# Substitutions in an antibody Fv against a Halorussus transcriptional regulator

Target, a Halorussus transcriptional regulator or possibly one domain of it: MVNLDPHPSNRDEQPSEEDFASAVEYLDTATTTVAERVGCGYDSAYYYLNKLEEDGVVRSEKIGNSLVWHAD

Starting Fv: VH: QVQLVQSGAEVKKPGASVKVSCKASGYNVTFYSIHWVRQAPGQGLEWMGTIDLKHGVTNYAQKFQGRVSMTRDTSTSTVYMELSSLRYEDTAVYYCARLAEPDFSSGSFYPGLGLAYWGQGTLVTVSS VL: QSVLTQPASVSGSPGQSITISCTGTSSDVGDYNYVSWYQQHPGKAPKLMIYEVSKRPSGVSSRFSGSKSGNTASLTISGLQAEDEADYYCFSSYGFPPSVFGGGTKLTVL

Structure prediction before any mutation:
Amino acid sequence: MVNLDPHPSNRDEQPSEEDFASAVEYLDTATTTVAERVGCGYDSAYYYLNKLEEDGVVRSEKIGNSLVWHAD
Amino acid sequence: QVQLVQSGAEVKKPGASVKVSCKASGYNVTFYSIHWVRQAPGQGLEWMGTIDLKHGVTNYAQKFQGRVSMTRDTSTSTVYMELSSLRYEDTAVYYCARLAEPDFSSGSFYPGLGLAYWGQGTLVTVSS
Amino acid sequence: QSVLTQPASVSGSPGQSITISCTGTSSDVGDYNYVSWYQQHPGKAPKLMIYEVSKRPSGVSSRFSGSKSGNTASLTISGLQAEDEADYYCFSSYGFPPSVFGGGTKLTVL
Repeated sequence: MVNLDPHPSNRDEQPSEEDFASAVEYLDTATTTVAERVGCGYDSAYYYLNKLEEDGVVRSEKIGNSLVWHAD
Repeated sequence: QVQLVQSGAEVKKPGASVKVSCKASGYNVTFYSIHWVRQAPGQGLEWMGTIDLKHGVTNYAQKFQGRVSMTRDTSTSTVYMELSSLRYEDTAVYYCARLAEPDFSSGSFYPGLGLAYWGQGTLVTVSS
Repeated sequence: QSVLTQPASVSGSPGQSITISCTGTSSDVGDYNYVSWYQQHPGKAPKLMIYEVSKRPSGVSSRFSGSKSGNTASLTISGLQAEDEADYYCFSSYGFPPSVFGGGTKLTVL
């Protein structure tokens, strides 16, 4: 488990794939919320979450026009 | 090798709708959204919204809410932007674009991305 | 939707440096590094020149540089050349709607 910093401006380290995985494990949540928790832009979060899904670490579910991420 | 290839120019009457396509190739389309940007003659760039290819999740600029609909066809890696209730002011070149690949090695705490790849543009003319 | 304010035009002579400003809010510019810059020649699609405030994509001349101070991002072009004459746009891609372009700046090389 990587350290999740809820305030992006306080991070001294670059986000890693493990940061995205841990954000999803902590909360089943939307891409925007993962991005805020990790401290990056939406498109960066979207990219890495889909990469993690391709690797079987997380999975996505579309609910209406929202995309929710779940830990596997 | 990233390519975004758009459909051809269109002429429409006021009150009609137009649907512009953007076919993506040369990359893993499931990792990215497609942005739509338009430019009226002699005017600046105007961001319209995004759609992702994998799930069809959309985000629209407030100005276009209610008139724009973005959809996709995953089997052809194609996204569509439809603008309804056309006015003369909707005459513009419509672009699709994709962001650059993320790179956290840059030392930034808040990495942002630029629109690195652009389609060739689609001229939509609204005239009587 | 947010507004990014750019000067309507700037000019310079060949060999000089010029700077184009882009002023927005703390969320669009000041707090985050989501500003990018685009060059557009007439009849062509925009070209990404700078992303993440100050980074250059591969193939972009080091004559182009970016920075920010407070809520103002800046694009600087050194060693100005005739082919730099174009329109320049800033863009804020925070990744949450809304994303927004600046109004654009016409650069004239005299």

The site centres on the target's helical stretch from Y42 to E54, rich in tyrosines and charged residues, with S60, K62, N65 and L67 alongside. Heavy-chain loops make most of the starting contacts. Numbering is sequential along each chain. All structures are models, and all outcomes are computed from them rather than measured. Each design is built on, and compared with, the best design so far.

## Design 1: heavy F31→R

Under heavy F31→R, the interface is predicted to become stronger. In CDR-H1, phenylalanine lies against target Y47, N50, K51 and E54. Arginine still packs against Y47 and K51, and adds a hydrogen bond to Y47 and a salt bridge to E54. Heavy T30 and H35 gain hydrogen bonds to target E54 and D43. This polar patch probably suits arginine better than a nonpolar ring. R31 is carried forward.

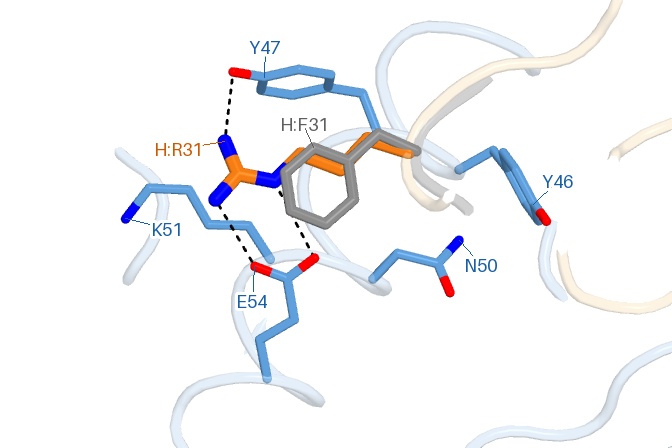
Heavy F31→R beside target Y47, K51 and E54, with the old side chain gray, the new one orange and target residues blue. Only one of the repeated predictions is pictured each time, with dashes for its possible hydrogen bonds; the text goes by what most predictions agree on, which may be fewer bonds.

## Design 2: heavy R31→N and light G95→D

With heavy R31→N and light G95→D applied, predicted binding is reduced. Asparagine removes the charge that pairs with target E54, while aspartate adds one in CDR-L3, where glycine grazes target Y42. The model finds no reliable pose, so neither substitution can be singled out. Both are dropped.

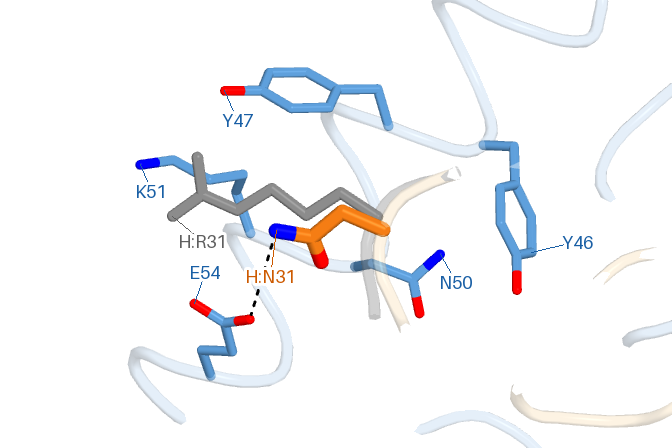
Heavy R31→N with target Y47, K51 and E54.

## Design 3: heavy V57→F

Predicted affinity for heavy V57→F: severely compromised. This CDR-H2 valine rests against target N65 and L67. A phenyl ring may be too bulky there, though without a dependable pose that remains a guess. V57 stays.

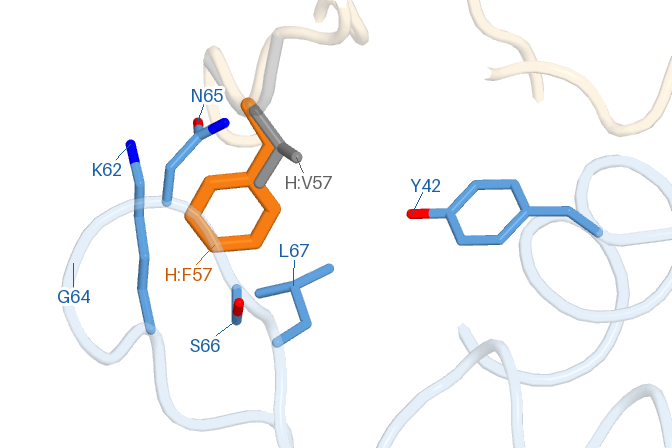
Heavy V57→F laid onto the earlier design's pose, near target K62, N65 and L67.

## Design 4: light G95→L

Under light G95→L, the modelled interface is about as strong as before. Glycine only brushes target Y42. Leucine also reaches A35, E36 and C40, but just as faintly, apparently burying too little surface to matter. G95 stays.

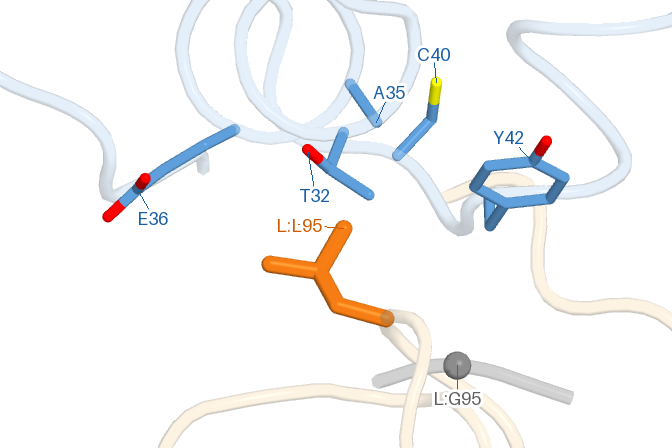
Light G95→L with target A35, E36, C40 and Y42.

## Design 5: heavy F109→G and light Y94→T

With heavy F109→G and light Y94→T applied, predicted binding is enhanced. In CDR-H3, position 109 trades packing against target P15 for marginal contact with Q14 and Y48. In CDR-L3, Y94 has no consistent contact, whereas threonine packs against target G41 and hydrogen-bonds backbone to backbone with Y42 and D43. Smaller side chains may let the loops settle closer, but the credit cannot be divided. Both are carried forward.

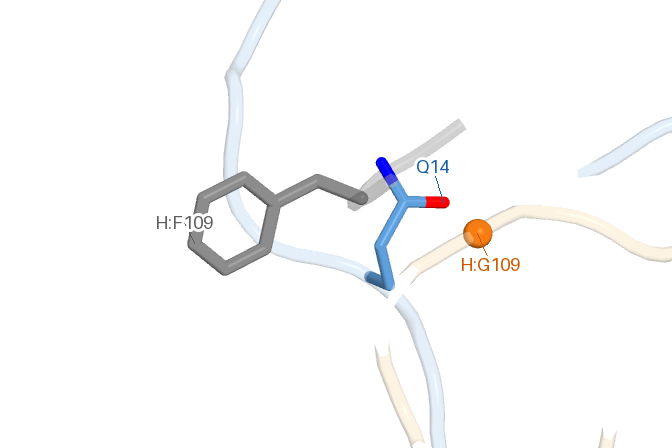
Heavy F109→G near target Q14, with the old binder laid onto the new pose.

## Design 6: heavy L113→Y

Predicted affinity for heavy L113→Y: compromised. This CDR-H3 leucine hardly reaches target S44. Tyrosine hydrogen-bonds to S44 and packs against D43, so the contacts do not explain the loss. Its bulk may disturb the loop. The substitution is dropped.

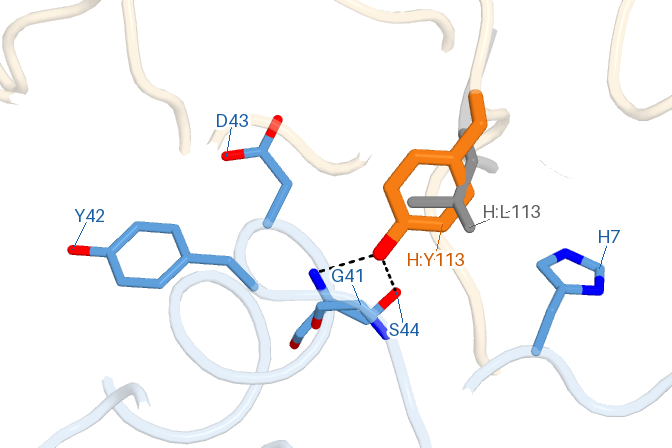
Heavy L113→Y with target D43 and S44.

## Design 7: light D31→N

Under light D31→N, the interface is expected to be neither stronger nor weaker. The CDR-L1 aspartate skims target H7 and P8, and asparagine makes no lasting contact. Charge seems to matter little at this fringe. Light D31 stays.

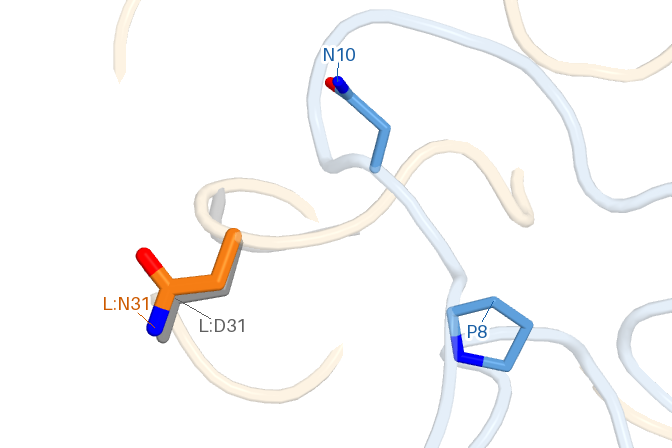
Light D31→N near target P8 and N10.

## Design 8: heavy L113→P

With heavy L113→P applied, predicted binding is enhanced. Like leucine, proline only grazes target S44. The gains lie elsewhere in CDR-H3, where heavy P102, D103 and F104 form backbone hydrogen bonds to target Y48. Proline restricts the backbone and may favor a loop shape that fits. Given the tyrosine result, shape seems to count for more here than direct contact. P113 is carried forward.

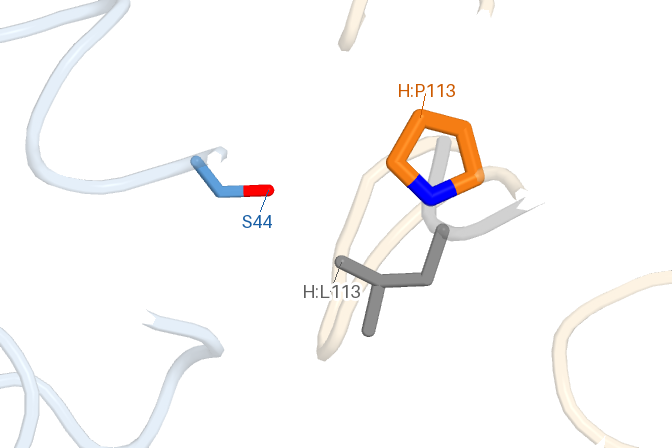
Heavy L113→P beside target S44.

## Design 9: heavy D52→I and G56→D

Predicted affinity for heavy D52→I with G56→D: severely compromised. In CDR-H2, isoleucine packs against target Y42 and Y46 but cannot keep aspartate's hydrogen bond to Y46. Position 56 goes from faint contact with target K62 and N65 to a backbone hydrogen bond with K62. Other contacts form, but heavy N28, R31 and D103 lose hydrogen bonds. Losing either the polar anchor or glycine's flexibility could be responsible. Both substitutions are dropped.

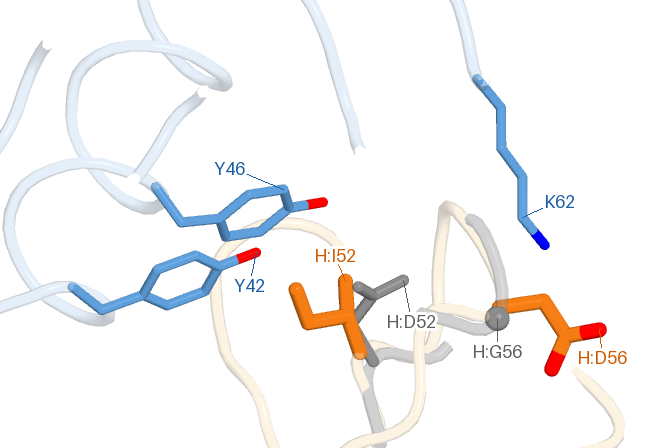
Heavy D52→I and G56→D with target Y42, Y46 and K62.

## Design 10: heavy H55→R and G109→K

Under heavy H55→R and G109→K, the interface is predicted to become much weaker. In CDR-H2, arginine keeps histidine's hydrogen bonds to target Y46, S60 and K62, adding one to N50 and a salt bridge to E53. However, heavy K54 loses its bond to N50. Lysine at 109 gives up glycine's backbone bond to target S44 and merely brushes E13 and P15, while heavy D103 and F104 lose their bonds to Y48. Competition with K54 or a displaced CDR-H3 may outweigh the gains. Neither substitution is kept.

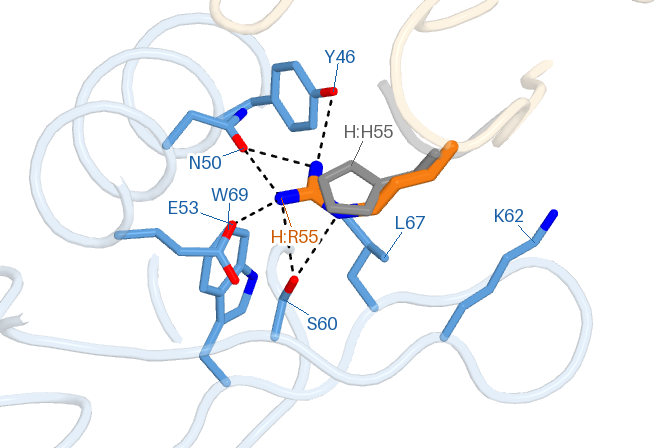
Heavy H55→R with target Y46, N50, E53 and S60.

## Design 11: heavy R31→F

With heavy R31→F applied, predicted binding is reduced. The restored ring packs against target Y47, N50, K51 and E54, without arginine's hydrogen bond or salt bridge. Heavy T30, D103 and G109 also lose hydrogen bonds, despite some new packing elsewhere. This agrees with design 1, and R31 stays.

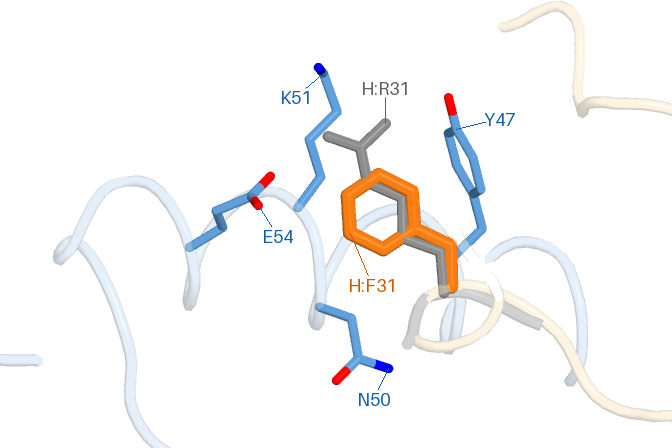
Heavy R31→F with target Y47, N50, K51 and E54.

## Design 12: light F96→K

Predicted affinity for light F96→K: essentially unaltered. Both side chains pack against target T32 and Y42 from CDR-L3, so lysine's hydrocarbon stem can probably stand in for the ring. F96 stays.

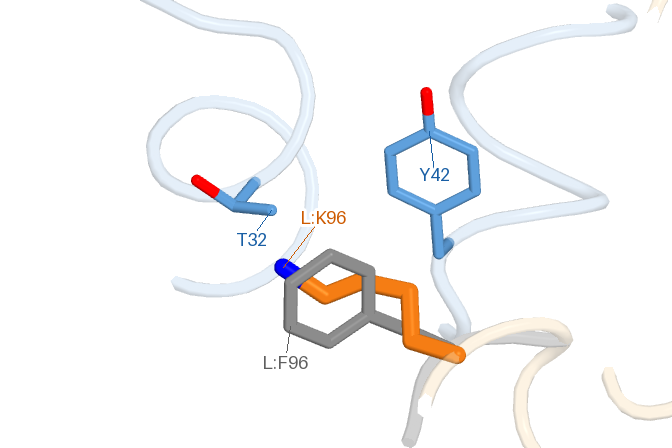
Light F96→K with target T32 and Y42.

## Design 13: heavy R31→K and V57→D

Under heavy R31→K and V57→D, the modelled interface becomes much weaker. Lysine keeps the positive charge that pairs with target E54, while aspartate puts a charge where valine meets target N65 and L67. No trustworthy pose emerges. Design 3 makes position 57 the likelier culprit, but the pair is not separated. Both are dropped.

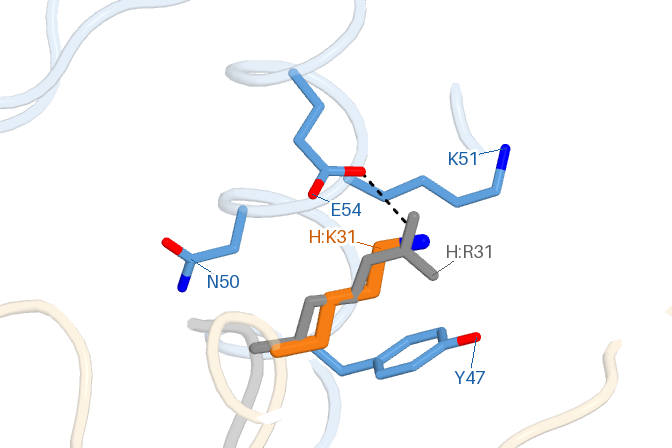
Heavy R31→K with target Y47, K51 and E54.

## Design 14: heavy N28→R and L99→I

With heavy N28→R and L99→I applied, predicted binding is enhanced. In CDR-H1, a hydrogen bond to target E54 becomes a salt bridge. In CDR-H3, isoleucine packs against target D43 as leucine does. Heavy P102 and F104 gain packing against target S44, and G107 a backbone bond to Q14, while heavy T30 loses its bond to E54 and Y110 its packing against C40. Charge pairing and a subtly reshaped loop could each contribute. Both substitutions are carried forward.

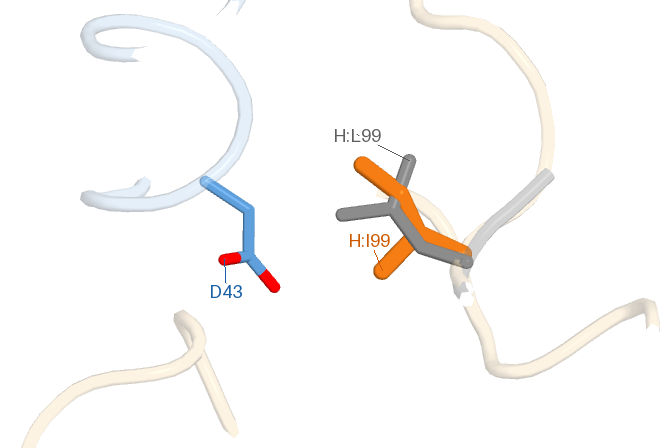
Heavy L99→I beside target D43.

## Design 15: heavy P102→V and Y110→D

Predicted affinity for heavy P102→V with Y110→D: compromised. Valine still packs against target Y47 and Y48 but lacks proline's contact with S44 and backbone bond to Y48. Y110 packs against target P8, R11 and G39 and bonds to the backbone of P8, S9 and G39. Aspartate replaces all this with a backbone bond to S44. Heavy E101 also leaves target Y47. CDR-H3 appears to rearrange, and new contacts elsewhere do not compensate. Both substitutions are dropped.

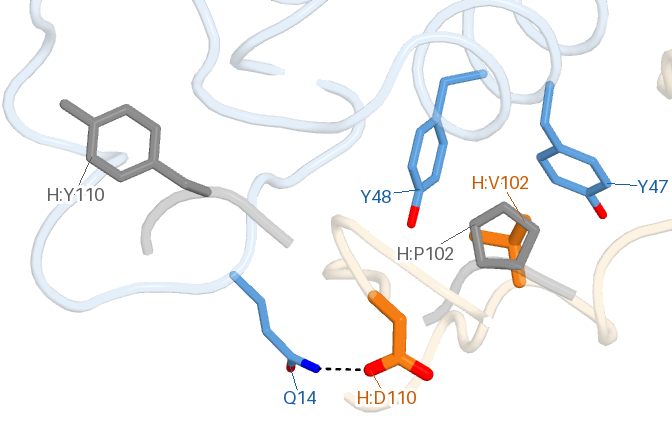
Heavy P102→V and Y110→D near target Q14, Y47 and Y48, with the old binder laid onto the new pose.

## Design 16: light F96→L

Under light F96→L, the interface is expected to stay about as strong. Leucine loses the contact with target T32 but keeps Y42. As with lysine, some hydrocarbon against Y42 appears sufficient. F96 stays.

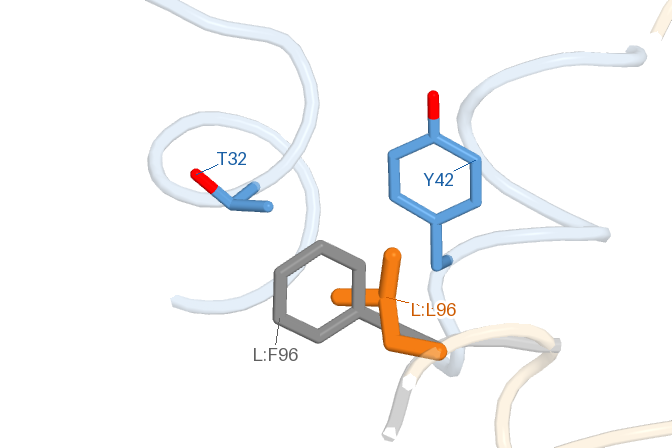
Light F96→L with target T32 and Y42.

## Design 17: heavy N59→Q and G109→H

With heavy N59→Q and G109→H applied, predicted binding is maintained. In CDR-H2, either amide only grazes target Y42. Histidine packs against target D12 and E13, where glycine just brushes E13, for no evident net gain. Position 109 therefore need not be glycine. Neither substitution is kept.

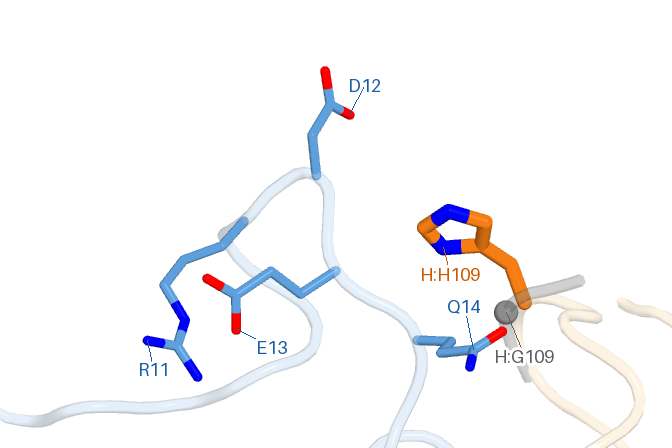
Heavy G109→H with target D12 and E13.

## Design 18: heavy R31→G

Predicted affinity for heavy R31→G: essentially unaltered. Glycine gives up arginine's packing and bonds to target Y47 and E54, retaining only faint contacts. Heavy T30 gains packing against target N50, while heavy K54 loses its bond there. The contacts do not explain this tolerance, though heavy R28 may now satisfy target E54. Arginine thus outperforms phenylalanine without being indispensable. R31 stays.

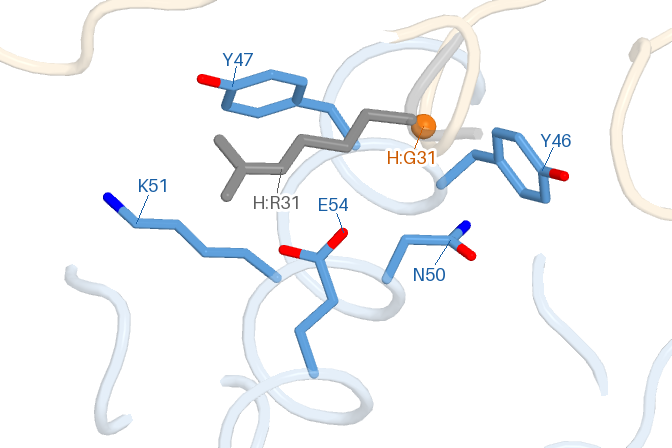
Heavy R31→G with target Y46, Y47, N50 and E54.

## The resulting Fv

Design 14 is the best overall. It carries heavy N28→R, F31→R, L99→I, F109→G and L113→P, plus light Y94→T. Its interface is modelled with confidence, and its predicted binding is far better than the starting Fv's.

Final Fv: VH: QVQLVQSGAEVKKPGASVKVSCKASGYRVTRYSIHWVRQAPGQGLEWMGTIDLKHGVTNYAQKFQGRVSMTRDTSTSTVYMELSSLRYEDTAVYYCARIAEPDFSSGSGYPGPGLAYWGQGTLVTVSS VL: QSVLTQPASVSGSPGQSITISCTGTSSDVGDYNYVSWYQQHPGKAPKLMIYEVSKRPSGVSSRFSGSKSGNTASLTISGLQAEDEADYYCFSSTGFPPSVFGGGTKLTVL

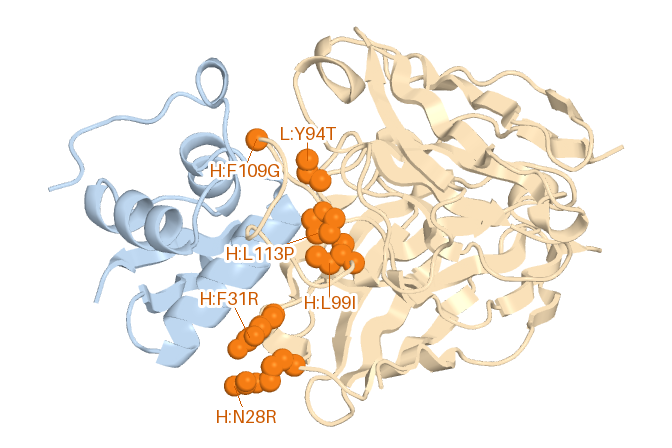
The final complex, with the target pale blue, the binder pale orange and side chains that differ from the start as orange spheres.

## What this target wants

The predictions favor positive charge near target E54, supplied by arginine at heavy 28 and 31. Position 31 tolerates glycine with R28 present, but fares worse with phenylalanine.

In CDR-H2, they favor keeping polar D52 and H55 against target Y46, K54 paired with target E53, and compact, nonpolar V57 against target N65 and L67. Bulk at 57 is best avoided. Charge there, and changes at 52, 55 or 56, also look risky, though these are tested only in pairs.

In CDR-H3, they favor proline over leucine or tyrosine at 113, with P102 and aromatic F104 against target S44 and Y48, and aromatic Y110 against target P8, R11 and G39. Added contacts are no guarantee of better predicted binding, particularly when this loop loses its backbone bonds to Y48.

On the light chain, the favored design has a small threonine at 94, its backbone paired with target Y42 and D43. Light 31, 95 and 96 tolerate the single substitutions tried, with no predicted gain.